Side-chain changes in a minibinder against DsrE

The target was the sulfur reduction protein DsrE from Methanomicrobiales, possibly a single domain of it: MTPGYRALIHASEYDRVPVALSNAENLFNELGEEAVEIRMVAYADGVLGFCADGPNTASMDRLADRGVQFVVCANSLRSRNLVKENFPDYVGTVPAGIAELVIRQAEGWSYVRP

The starting design was a minibinder of 74 residues: QDYYEYTETVTLPDGIREITLRLPKDPEYKNVTILRVRAHRIGDKYHFVVVVELEDGRTKVVFLEYPVEDVDAQ

This is the structural model for those sequences.
């Protein structure tokens, strides 16, 4: 098999998180789960959309079970009085969301802003 | 009333307003500190994401939705 696709989905706004989740689902449906690796990065108010017990949690749980990697910007959590415990267990943290976006793109991840 | 009321100054898309937030009538919400309120208009509702600090120091996120007309009627 040729190398797969790696999608870096940027969730920067709370109200765009549902579209970002749909984009991940559409990528899996079109390309197949074995052909695409998906990382979804939230920073700024986008992190609020990843919180546990929220409107997006069920969709996130299903996508995480399918292999979507969810990460939040630690700086964005700090400035919003949030802690990791406010998020589902599978959500990781990165020190700075903007650096994560730059580094992954330098590694060849395809950037998508929904 | 089946809720605890908290009045907060909130930035809405159309300006800064005082909004009465109705947290569930659960003892843990009786005496919370509201740390942050973010409002987002989605369709015909305002969605409020409320970060609270409970009496025991834990942080909790509460999601509230009110019809735009109910908020505008205040």

The site on the target comprised the helical residues Y14, D15, D45, L48, S79, R80 and N86, together with the loop segments C51 to P55 and N81 to V83. The binder faced it with three strands, presenting L35, R36, R38, H40 and I42 from strand 3, V49 and V51 from strand 4, and T59, V61 and F63 from strand 5. Every structure and outcome described here was computed, and nothing was measured in a laboratory.

The first variant, H40A/K60Y, scored far below the starting design. On strand 3, H40 had rested against target Y14. The alanine lay against target D15 instead, and binder I42 lost its own contact with D15. Position 60, on strand 5, only grazed target N86 as either lysine or tyrosine. New contacts from binder T59 to the backbone of target N81 and from binder F63 to target Y14 did not compensate. Removing the ring at position 40 was a plausible cause, but the two changes were not separated.

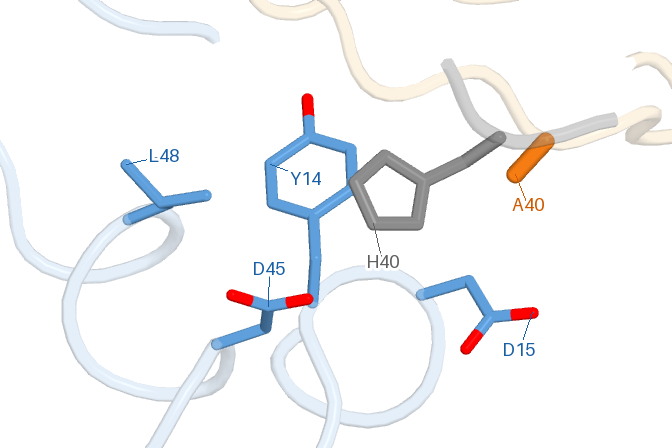
H40A is shown near target Y14, D15, D45 and L48, with the old side chain in gray, the new one in orange and target residues in blue. Here and below, any dashes link polar atoms that lie close in one sampled model; the description keeps to bonds found in a majority of the models.

The change R36Q, on strand 3, was predicted to be advantageous over the starting design. Like the arginine, the glutamine hydrogen-bonded to the backbone of target S79 and lay against target R80, and it added a hydrogen bond to target N81. Binder H40 also gained one to target D45. A neutral amide probably suited this polar patch because it could both donate and accept hydrogen bonds without putting a positive charge beside R80. This variant became the best design so far.

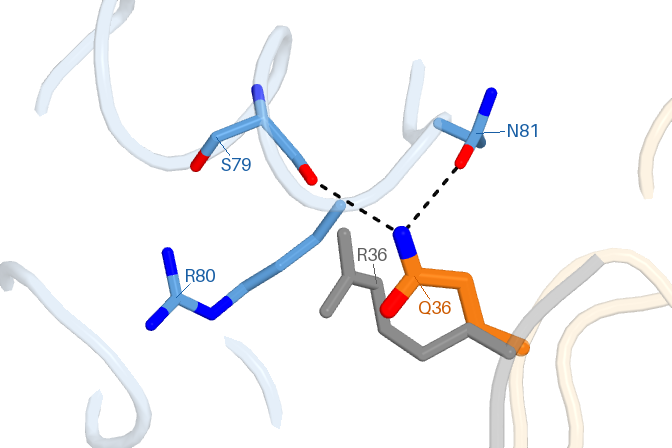
R36Q is shown with target S79, R80 and N81.

With V51R, computed binding went down sharply from that of the R36Q design. The binder's valine, on strand 4, had sat against target N81 and L82, whereas the arginine variant could not be placed on the target with any certainty. A long, charged side chain may not have fitted a space suited to a small hydrophobic one, although there were no reliable contacts to confirm this. Valine was retained.

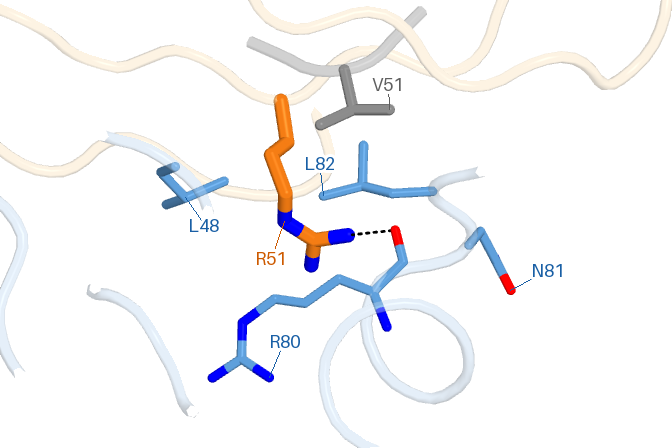
V51R is shown with target L48, R80, N81 and L82.

R38Q gave a poorer predicted binder than the best design so far. From strand 3, the arginine had formed a salt bridge with target D45 and touched target L48 and R80, despite sharing the latter's positive charge. Glutamine made only a hydrogen bond to D45. Its neighbours suffered too, as binder Q36 lost its hydrogen bonds to target S79 and N81, and binder H40 lost its bond to D45. This wider loosening may have mattered more than the salt bridge itself.

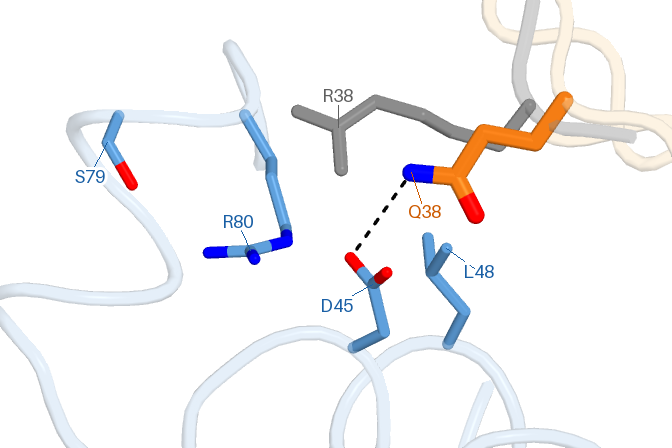
R38Q is shown with target D45, L48, S79 and R80.

The modelled interface deteriorated with L35H, on strand 3. Leucine and histidine both lay against target N81, so the direct contact did not explain the result. The hydrogen bond from binder H40 to target D45 disappeared, which suggested a small shift in how the strand sat. Leucine stayed.

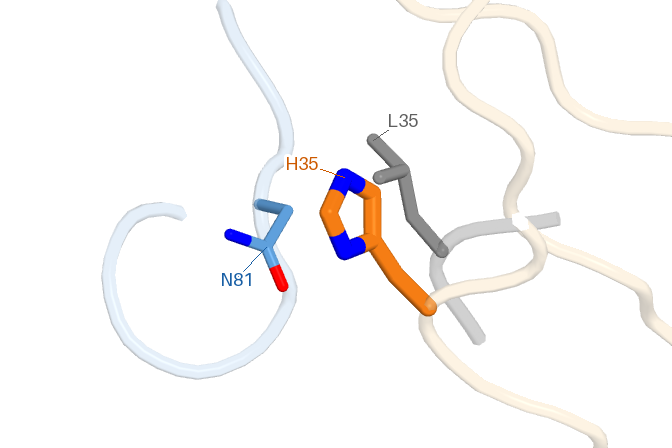
L35H is shown beside target N81.

The variant L35Y/H47L scored far below the best design so far. The tyrosine still met target N81, and on strand 4 the leucine settled against target Y14, which H47 had only brushed. Binder R38 also drew closer to target D45. However, the hydrogen bonds from binder Q36 to target S79 and N81, and from binder H40 to D45, were all lost. The added packing apparently did not repay that loss, although neither change could be blamed alone.

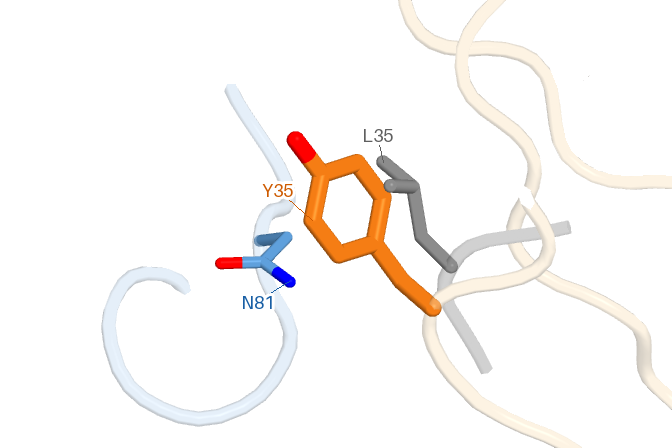
L35Y is shown beside target N81.

Computed binding went up with H40F. The histidine had touched target Y14 and hydrogen-bonded to target D45, while the phenylalanine lay across target Y14, D45 and L48. A larger, nonpolar ring probably made a better partner for the tyrosine and leucine, enough to outweigh losing both the histidine's hydrogen bond and the one from binder Q36 to target N81. H40F was carried forward with R36Q.

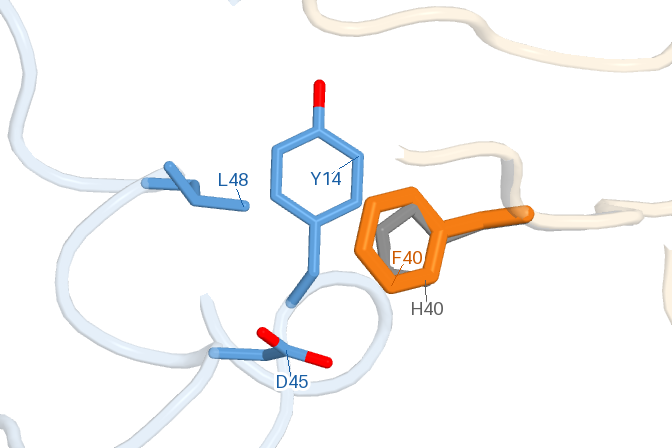
H40F is shown with target Y14, D45 and L48.

Q36E/F63P was predicted to be severely damaging to that design. The glutamate gave up the hydrogen bond to the backbone of target S79 and made only marginal contact with target S79, R80 and N81, forming no salt bridge despite its charge. On strand 5, F63 had covered target C51, D53, G54 and P55, but proline reached only P55. Proline also lacks the backbone NH used in strand pairing. Either change could have accounted for the result, and neither was kept.

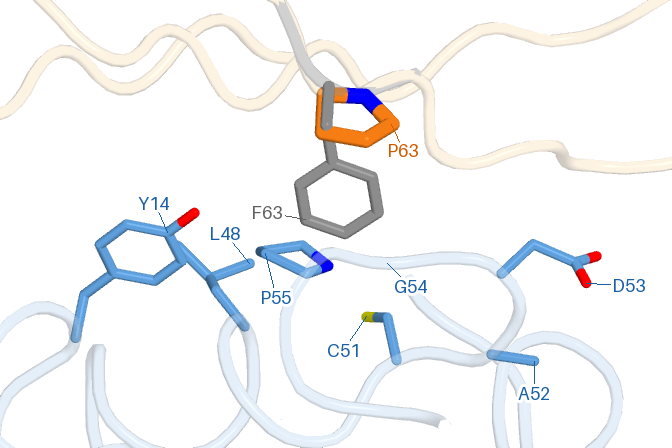
F63P is shown with target Y14, L48 and the loop from C51 to P55.

V68A left computed binding about level with the best design so far. This position, in the binder's first helix, had no consistent contact with the target as either residue, which probably explained the indifference. The change was not adopted.

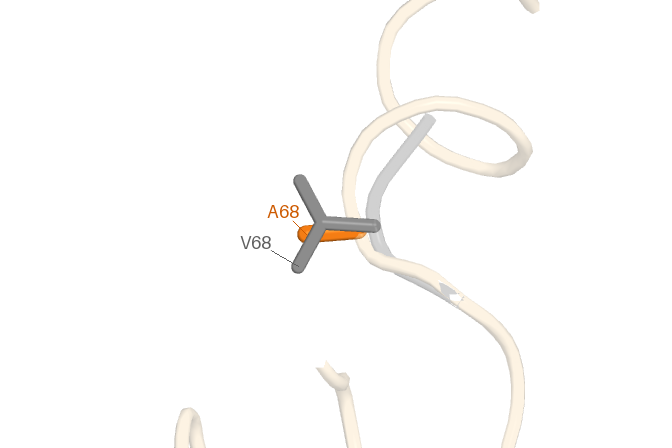
V68A is shown with no target residue near enough to be drawn.

R38A was predicted to be tolerated, scoring about the same as the best design so far. The alanine lost the salt bridge to target D45 and scarcely reached target L48, but it also removed a positive charge from beside target R80. The arginine's attraction and repulsion may therefore have roughly cancelled. The earlier R38Q had been made with histidine at binder position 40, so the phenylalanine now there may also have made the arginine easier to spare. Alanine was not carried forward.

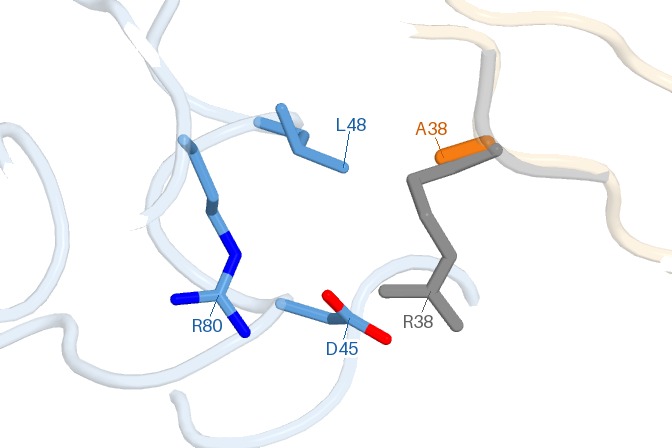
R38A is shown with target D45, L48 and R80.

The variant R38K scored on a par with the best design so far. Lysine reproduced the arginine's salt bridge to target D45, its contact with target L48 and its closeness to the like charge of target R80. The same compromise evidently gave the same result, and the arginine remained.

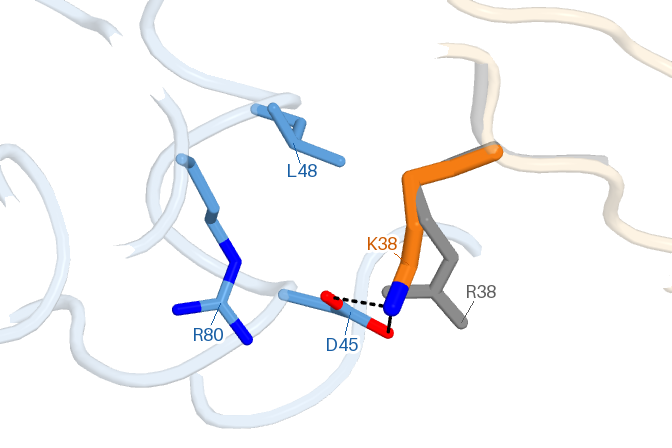
R38K is shown with target D45, L48 and R80.

The modelled interface improved with E28K/R38F. Binder position 28 lay in a loop and made no lasting target contact before or after. At position 38, phenylalanine gave up the salt bridge to target D45 and rested against target L48 and R80. An uncharged ring can sit against both a leucine and an arginine without the repulsion that a basic residue brings. Binder Q36 also regained its hydrogen bond to target N81, and binder K60 formed a salt bridge with target D53. The contacts pointed toward position 38, but neither change was tested alone, and both joined the best design so far.

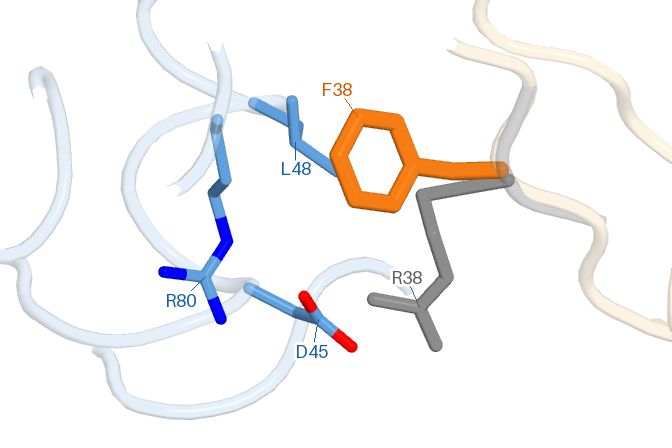
R38F is shown with target D45, L48 and R80.

Q36Y produced a far poorer predicted binder than that design. The tyrosine stayed against target R80 and hydrogen-bonded to it and to target D45, but dropped the bond to target N81. The nearby rings rearranged, with binder F38 leaving R80 for target Y14 and D45, and binder F40 losing contact with target D45 and L48. The bulky tyrosine seemed to have won its hydrogen bonds by displacing its neighbours, and glutamine was retained.

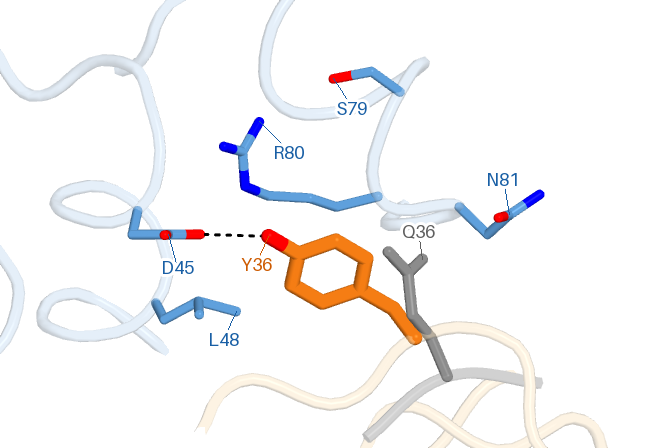
Q36Y is shown with target D45, L48, S79, R80 and N81.

K60Q made no appreciable difference to computed binding. The lysine's salt bridge with target D53 gave way to glancing contacts with target D53 and N86. That bridge therefore appeared to contribute little, as is common for charge pairs that water can reach. The best design so far kept its lysine.

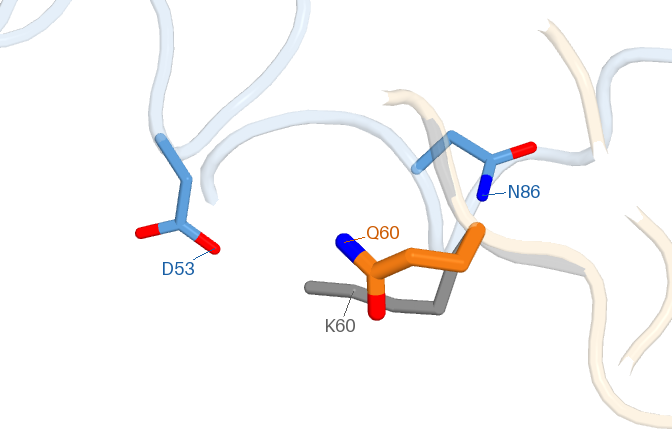
K60Q is shown with target D53 and N86.

With F38R/F40H, the modelled interface deteriorated greatly. Restoring these starting residues brought back the arginine's salt bridge and the histidine's hydrogen bond to target D45, and binder Q36 again bonded to the backbone of target S79. However, position 40 no longer reached target L48, and a positive charge returned beside target R80. Since E28K was present in both designs, the comparison showed that the phenylalanines, taken as a pair, were favored over the polar residues, and they stayed.

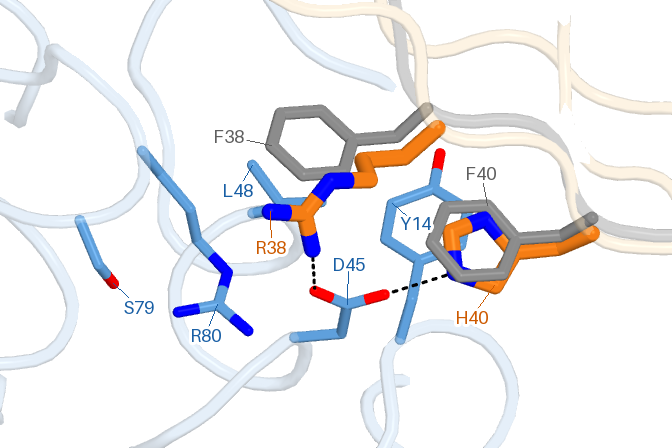
F38R and F40H are shown with target Y14, D45, L48, S79 and R80.

V51T/F63S scored far below the best design so far. Threonine, although close to valine in size, only skimmed target R80, N81 and L82, where the valine had fitted against the last two. Serine left most of the target loop from C51 to P55 uncovered, with faint contact at G54 and P55. Binder L35 also parted from target N81, while binder H47 gained contact with target Y14. Lost hydrophobic packing was the likely cause, but each change's share was unknown.

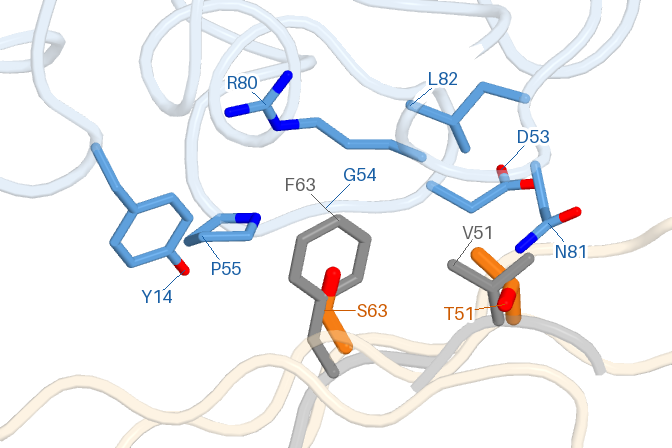
V51T and F63S are shown with target Y14, D53 to P55 and R80 to L82.

The change I42Y was predicted to be damaging. On strand 3, the isoleucine had touched both target Y14 and D15. The tyrosine kept the D15 contact and added a hydrogen bond to that residue's backbone, but no longer met Y14. A compact hydrophobic contact with the target's ring was apparently worth more than the new bond, and isoleucine stayed.

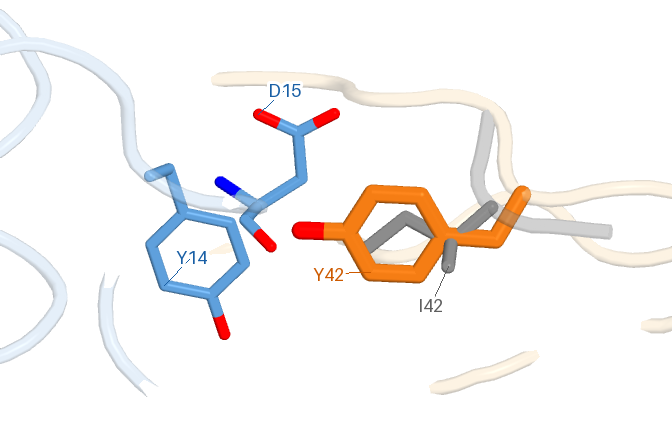
I42Y is shown with target Y14 and D15.

D2N scored about the same as the best design so far. Neither aspartate nor asparagine at this binder loop position held any steady contact with the target, so removing the charge presumably had little bearing on the interface. The change was not kept.

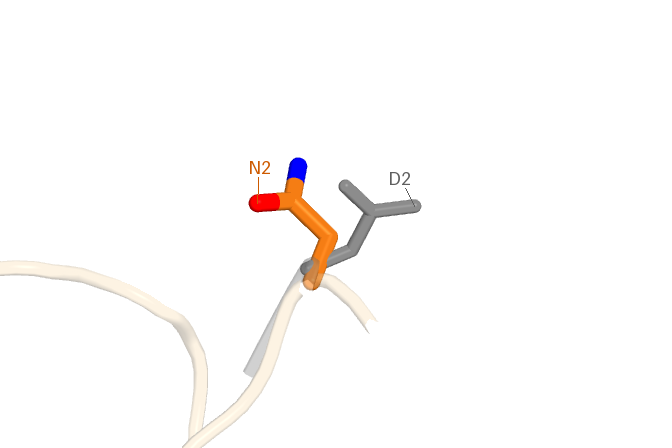
D2N is shown with no target residue near enough to be drawn.

The best design overall carried E28K/R36Q/R38F/H40F, scored far above the starting design and had a confidently predicted interface. Its sequence was: QDYYEYTETVTLPDGIREITLRLPKDPKYKNVTILQVFAFRIGDKYHFVVVVELEDGRTKVVFLEYPVEDVDAQ

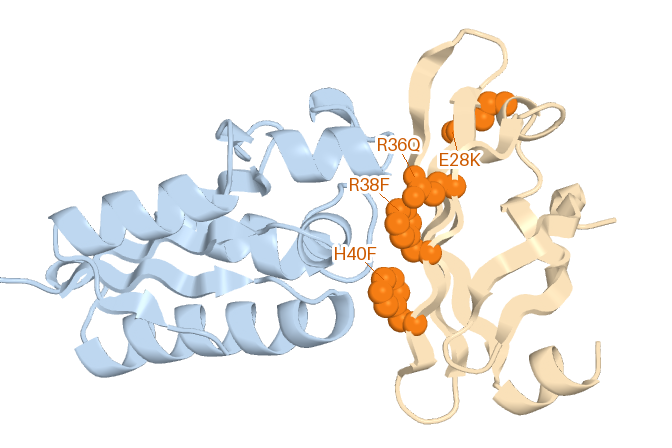
The whole final complex is shown with the target in pale blue, the binder in pale orange and the side chains that differ from the start as orange spheres.

Against this target, the predictions favored a largely hydrophobic sheet face with a few well-placed polar groups. Phenylalanines at binder positions 38 and 40 covered target Y14, D45, L48 and R80, and were preferred to residues that paired with the charge of D45. Position 36 was best served by a neutral amide able to reach target N81. Aliphatic side chains suited binder position 35 against target N81, position 42 against target Y14 and D15, and position 51 against target N81 and L82. Binder F63 covered the target loop from C51 to P55, although its value was inferred only from paired changes. Binder V49 and V61, and the backbone hydrogen bond between binder T59 and target N86, completed the interface but were never varied.

The predictions argued against rings at binder positions 35, 36 and 42 and a long, charged residue at 51. Less directly, they disfavored positive charge beside target R80 and the removal of the rings at binder positions 40 and 63. Salt bridges to target D45 and D53 could be given up in the later designs at little predicted cost, and a new hydrogen bond was a poor trade when it came at the expense of packing against target Y14 or L48.